The target was a peptidase C-terminal archaeal/bacterial domain-containing protein from an Anaerolineaceae bacterium.

Target sequence: MSNAVKLPLIVGTPMTGIVTPTGNDVLGFSLEVQEGSTLELSFSKLSGNLNLGVVVLSPDNRVVFYGGLVLSDSLSTRFMLQEAGQYTIGVFRVELLPPDAPEATAFQVQGAINP

Starting antibody Fv, numbered sequentially along each chain: VH: EVQLQQSGPELVQPGASVKISCKTSGYTINRLNMHWVKQSHGKSLEWIGGILLLFDAISYKQSFKDKATLTVDKSSSTAYMELNSLTSEDSAVYYCATLTFGYWGQGTLVTVSA VL: DILLTQSPAILSVSPGERVSFSCRASQSISTDAHWFQQRINGSPRLLIEYASSLQSGIPSRFSGSGSGTDFTLTINSVESEDIADYYCQQNYQSIWTFGSGTKLEIK

All structures and outcomes here were computed rather than measured, so real binding may differ.

## Design 1: VH Tyr27 to Lys

Quick pass on VH Tyr27 to Lys: it seemed neutral for predicted binding. Both side chains at this CDR-H1 position only grazed target Leu96 and Leu97, which probably explains the tolerance. Elsewhere, VL Tyr92 lost its packing against target Phe79. The starting Fv remained the incumbent.

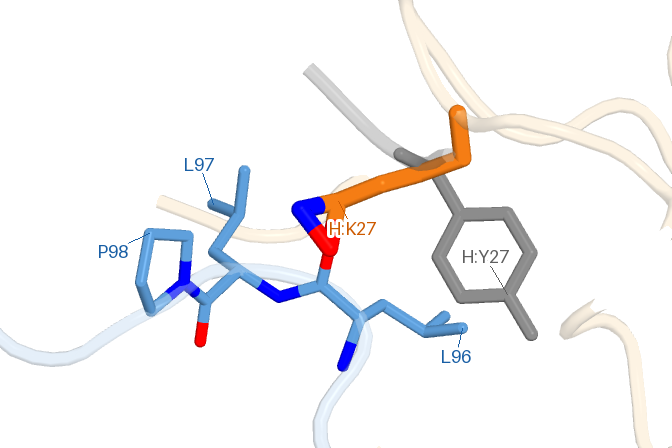
VH Tyr27 (gray) to Lys (orange), with target Leu96, Leu97 and Pro98 in blue. Dashes in these pictures mark polar contacts in a single prediction; the discussion ignores those that don't recur across predictions.

## Design 2: VH Gly26 to Asp, VH Arg31 to Trp

Summary for VH Gly26 to Asp with VH Arg31 to Trp: a neutral prediction, and neither edit was kept. In CDR-H1, the glycine had brushed target Leu97, while the arginine had formed a salt bridge with target Asp25 and lain against target Arg93. Neither replacement held a contact. Relieving repulsion between the arginines may have offset the lost bridge.

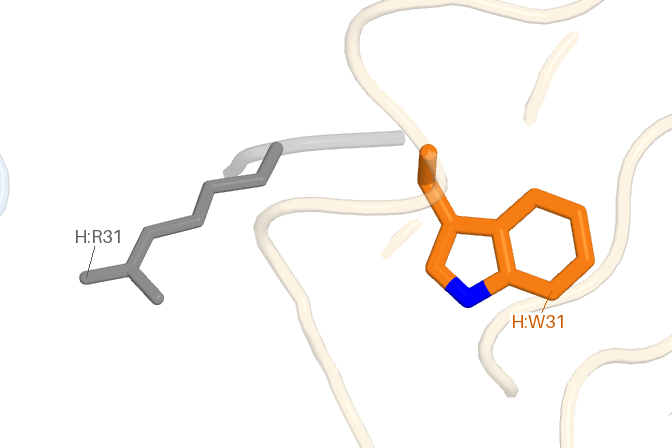
VH Arg31 to Trp, with the old binder overlaid on the new pose and no target residue close enough to draw.

## Design 3: VL Tyr50 to Leu

Once VL Tyr50 became Leu, the predicted interaction weakened. This CDR-L2 tyrosine had hydrogen-bonded to the backbone of target Gly68 and packed against target Leu75. Leucine, shorter and without a hydroxyl, did neither. The pose shifted, and VL Asp32 lost its hydrogen bond to target Thr77.

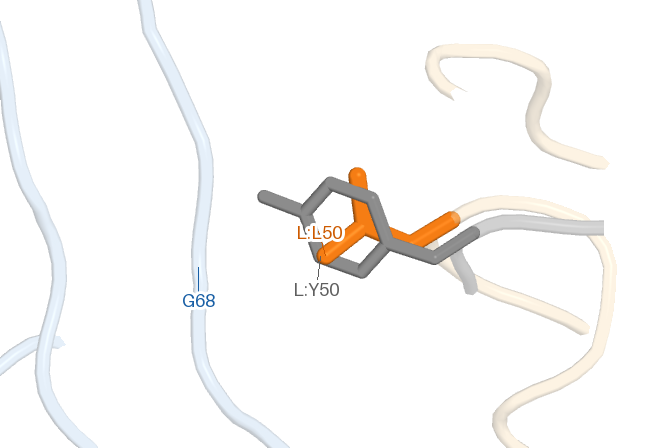
VL Tyr50 to Leu near target Gly68, with the old binder overlaid on the new pose.

## Design 4: VL Tyr50 to Pro

Quick pass on VL Tyr50 to Pro: it seemed to hurt modelled binding. Proline also replaced neither tyrosine contact, and neighbouring VL Glu49 let go of target Leu71. Both substitutions suggested that this pose relied on tyrosine's reach and hydroxyl.

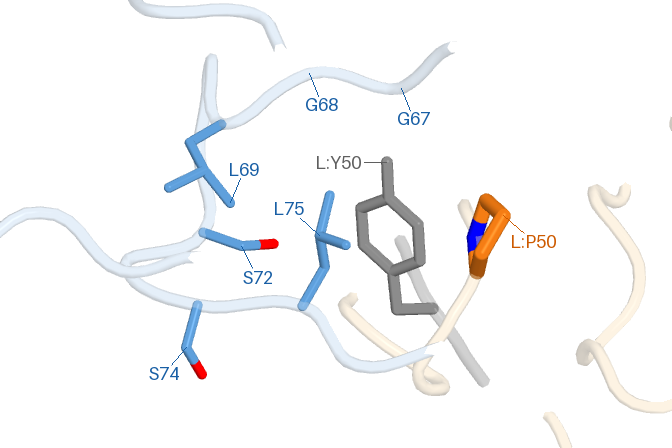
VL Tyr50 to Pro, with target residues including Gly68, Ser72 and Leu75.

## Design 5: VH Gly102 to Trp, VL Ser30 to Gly

Summary for VH Gly102 to Trp with VL Ser30 to Gly: a predicted improvement, and the new incumbent. The CDR-H3 glycine had made no lasting contact, whereas tryptophan covered a hydrophobic patch of target Val70, Leu71 and Leu96. The CDR-L1 edit removed only glancing contact with target Ser76 and Thr77. The added packing was a plausible cause, but neither edit was tested alone.

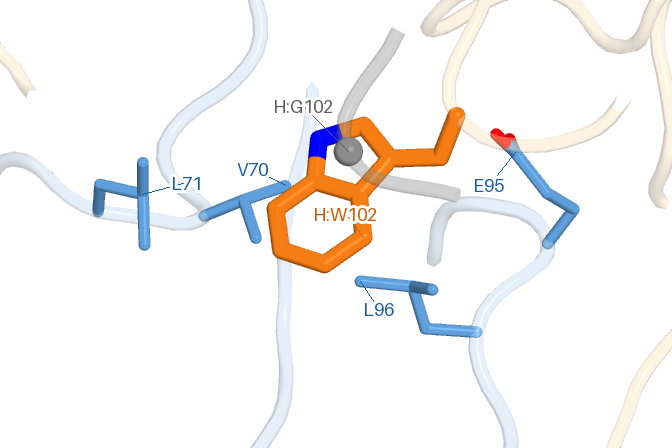
VH Gly102 to Trp, with target Val70, Leu71, Glu95 and Leu96.

## Design 6: VL Asn91 to Gln

Once VL Asn91 became Gln, the computed interaction weakened. The CDR-L3 asparagine had only skimmed target Tyr66 in the incumbent, and the longer glutamine hydrogen-bonded to its backbone. However, VH Thr100 lost its hydrogen bonding and packing with target Glu95, which may have outweighed the local gain.

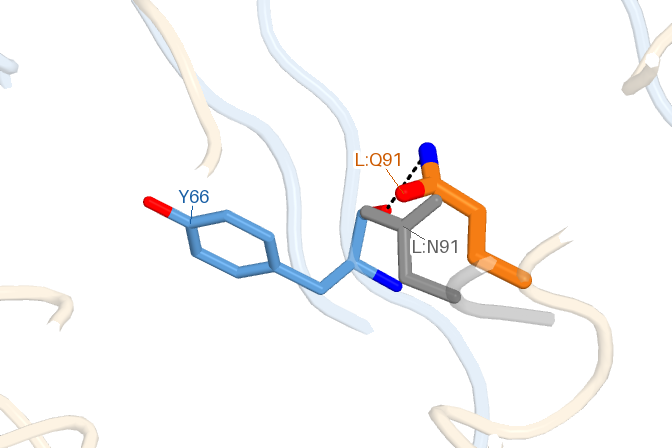
VL Asn91 to Gln beside target Tyr66.

## Design 7: VL Ile29 to Gly

Quick pass on VL Ile29 to Gly: it seemed to help predicted binding and was carried forward. The isoleucine had held no stable target contact, but glycine formed a backbone-to-backbone hydrogen bond with Met80 in a target strand. Its flexibility probably let CDR-L1 approach that strand. The pose shifted too, with VH Val2 gaining packing against target Leu96 and Leu97 and VH Leu52 leaving target Val55.

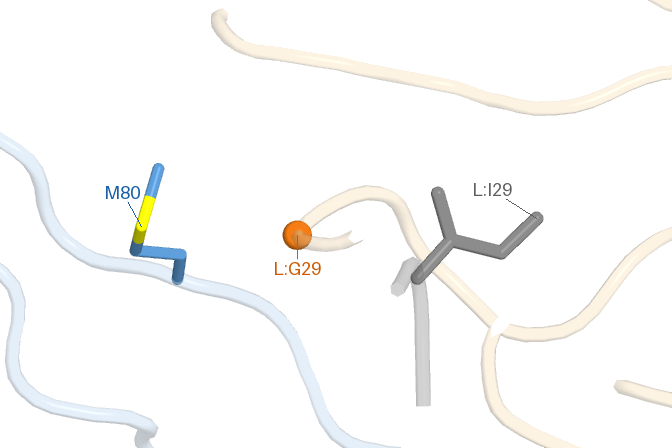
VL Ile29 to Gly beside target Met80, with the old binder overlaid on the new pose.

## Design 8: VH Phe55 to Asn, VL Ser56 to Asp

Summary for VH Phe55 to Asn with VL Ser56 to Asp: a predicted setback. The CDR-H2 phenylalanine had nestled against target Met1, Val26, Val55 and Phe92, while the small, polar asparagine merely brushed target Leu57 and Asn61. VL position 56 grazed target Leu71 before and after. Lost hydrophobic packing was the likelier cause, although the edits were not separated.

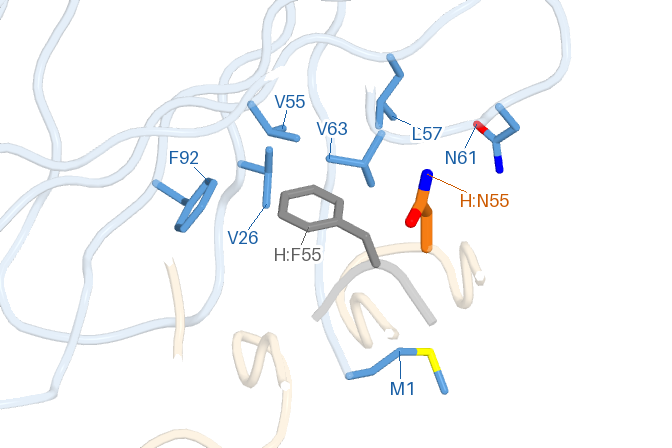
VH Phe55 to Asn, with target residues including Met1, Val26, Val55 and Phe92.

## Design 9: VL Asn91 to Gly, VL Tyr92 to Thr

Once VL Asn91 became Gly and VL Tyr92 became Thr, the modelled interaction weakened. These CDR-L3 positions traded faint contacts with target Val64, Met80 and Gln82 for faint ones around target Phe65. The pose moved, and despite new hydrogen bonds elsewhere, VL Gly29 lost its bond to target Met80 and VL Thr31 came off target Phe65. The cost was probably indirect.

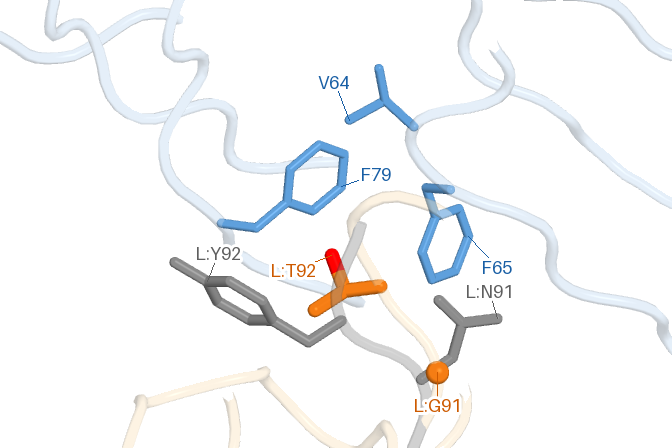
VL Asn91 to Gly and Tyr92 to Thr near target Val64, Phe65 and Phe79, with the old binder overlaid on the new pose.

## Design 10: VL Ser56 to Gly

Quick pass on VL Ser56 to Gly: it looked binding-neutral in the prediction, and the incumbent stayed. Either residue made only marginal contact with target Leu71, so this CDR-L2 hydroxyl apparently contributed little.

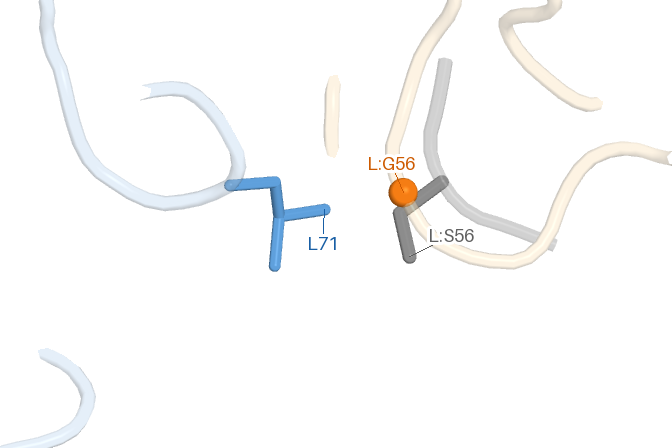
VL Ser56 to Gly beside target Leu71.

## Design 11: VL Tyr50 to Leu, VL Gln55 to Phe

Summary for VL Tyr50 to Leu with VL Gln55 to Phe: a neutral change as computed, and not adopted. By now the tyrosine rested against target Phe65, Leu75 and Thr77 without its earlier hydrogen bond, and leucine preserved the first two contacts. A packing role may have made it easier to replace than in design 3, though the second edit could have compensated. The glutamine had grazed target Leu71, and phenylalanine found no steady partner.

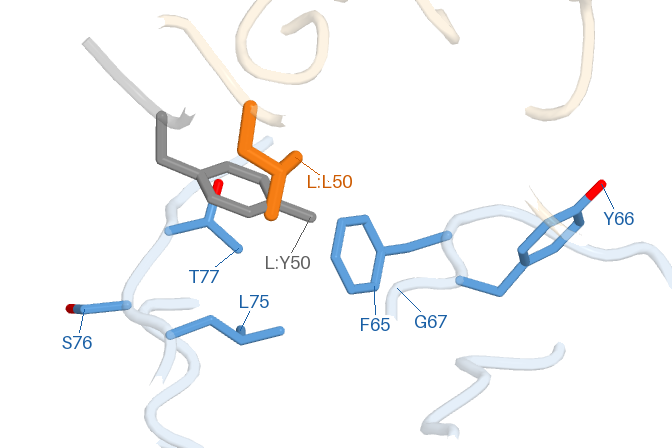
VL Tyr50 to Leu, with target residues including Phe65, Leu75 and Thr77.

## Design 12: VH Ile29 to Val, VL Thr31 to Ser

Once VH Ile29 became Val and VL Thr31 became Ser, the predicted interaction stayed much the same, so the incumbent stood. Each edit trimmed one carbon. Valine lost a faint contact with target Glu95, and serine gave up threonine's packing against target Phe65 and Phe79. The contacts did not explain why that cost so little.

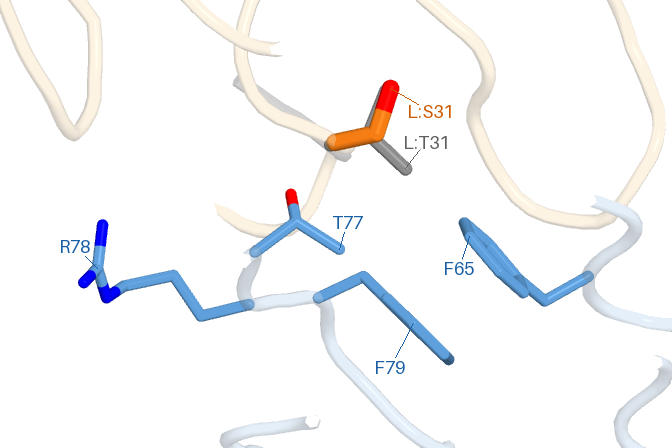
VL Thr31 to Ser, with target Phe65, Thr77, Arg78 and Phe79.

## Design 13: VL Asn91 to Gln

Quick pass on VL Asn91 to Gln in the current incumbent: it seemed to help predicted binding and was kept. Asparagine had only brushed target Val64, whereas glutamine hydrogen-bonded to the backbone of target Tyr66 and packed against target Phe65, with no losses elsewhere. This design differed from design 6 only by VL Gly29, so the pose that came with that glycine probably suited the longer amide.

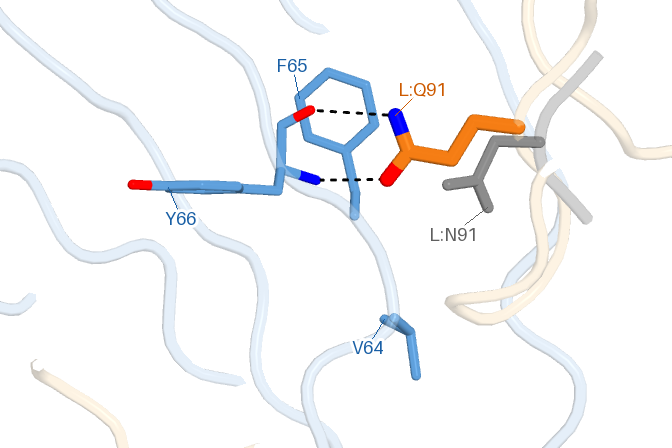
VL Asn91 to Gln, with target Val64, Phe65 and Tyr66.

## Design 14: VL Gly30 to Phe

Summary for VL Gly30 to Phe: no real change in expected binding, and glycine stayed. Like glycine, the ring only skimmed target Arg78 and Phe79, so its bulk apparently found nothing to fill. Nearby, VL Tyr92 took over packing against target Gln82 from VL Gln93.

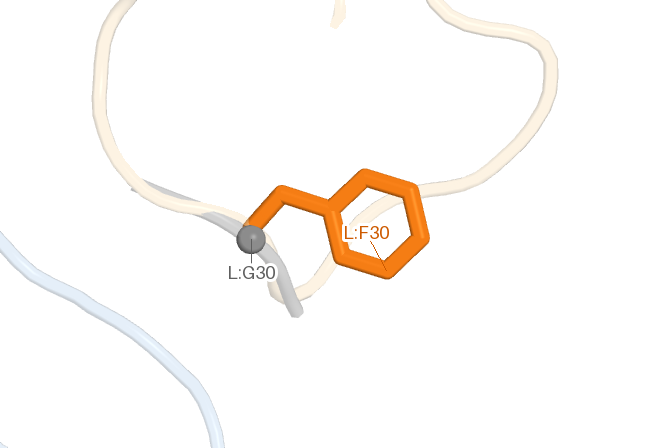
VL Gly30 to Phe, with no target residue close enough to draw.

## Design 15: VH Trp102 to Gly, VL Ser53 to Asn

Once VH Trp102 reverted to Gly and VL Ser53 became Asn, the predicted interaction strengthened, giving a new incumbent. Where the CDR-L2 serine had no lasting contact, asparagine hydrogen-bonded to target Ser72 and the backbone of target Ser74. Tryptophan's packing against target Val70 and Leu71 disappeared, but VH Thr100 and VL Gln55 respectively picked up those residues. That handover may have made the ring dispensable, though neither edit could be credited alone.

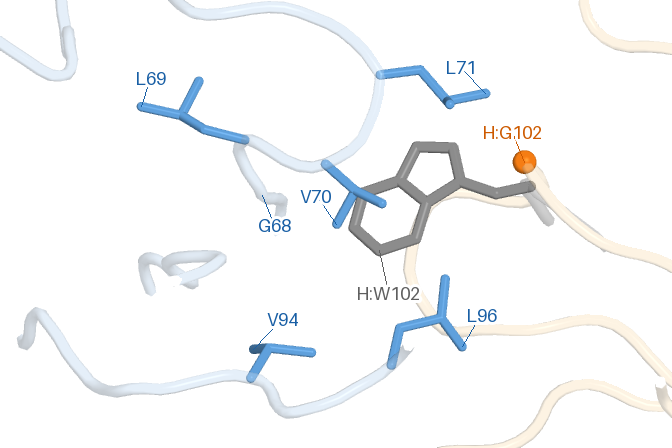
VH Trp102 to Gly, with target residues including Val70, Leu71 and Leu96.

## Design 16: VH Leu54 to Asn, VL Gln91 to Val

Quick pass on VH Leu54 to Asn with VL Gln91 to Val: it seemed to hurt predicted binding badly. In CDR-H2, asparagine kept leucine's contact with target Phe92 but lost target Val26. Valine, short and lacking an amide, lost both the packing against target Phe65 and the bond to target Tyr66. Disturbing two patches together may explain the large drop.

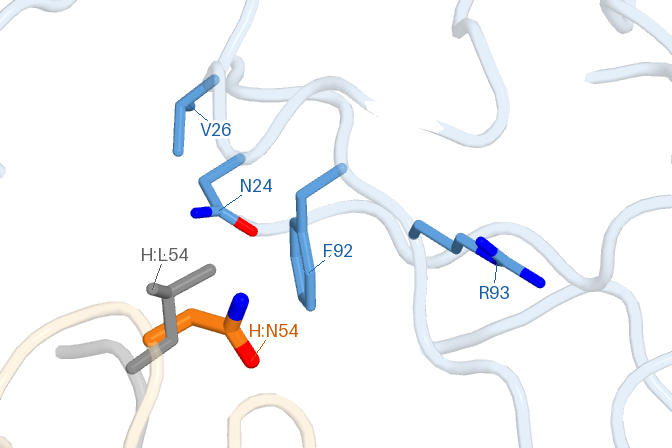
VH Leu54 to Asn, with target Asn24, Val26, Phe92 and Arg93.

## The final design and what the predictions favored

Design 15 was the best overall, predicted to be far better than the start, with a confidently modelled interface. It carried VL Ile29 to Gly, Ser30 to Gly, Ser53 to Asn and Asn91 to Gln, while VH ended as it began.

Final sequence: VH: EVQLQQSGPELVQPGASVKISCKTSGYTINRLNMHWVKQSHGKSLEWIGGILLLFDAISYKQSFKDKATLTVDKSSSTAYMELNSLTSEDSAVYYCATLTFGYWGQGTLVTVSA VL: DILLTQSPAILSVSPGERVSFSCRASQSGGTDAHWFQQRINGSPRLLIEYASNLQSGIPSRFSGSGSGTDFTLTINSVESEDIADYYCQQQYQSIWTFGSGTKLEIK

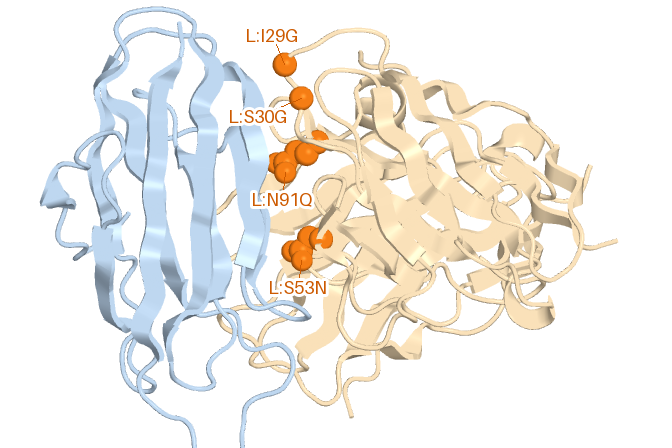
The final complex, with the target pale blue, the binder pale orange and side chains that differ from the start as orange spheres.

The predictions favored hydrophobic side chains at VH 54 and 55 against the patch around target Val26 and Phe92, and tyrosine at VL 50 against target Phe65 and Leu75. They also favored hydrogen bonds to the target's backbone: a flexible glycine at VL 29 for target Met80, glutamine at VL 91 for target Tyr66 once that glycine was present, and probably asparagine at VL 53 for target Ser74. VL Ser94 and Trp96 engaged the target's Val63 to Tyr66 stretch but were never varied.

They disfavored proline at VL 50 and, on the evidence of paired edits, asparagine at VH 54 or 55 and glycine or valine at VL 91. Extra bulk at VL 30 brought no gain, and preferences could change with the pose, so a rejected edit was worth retesting after a shift.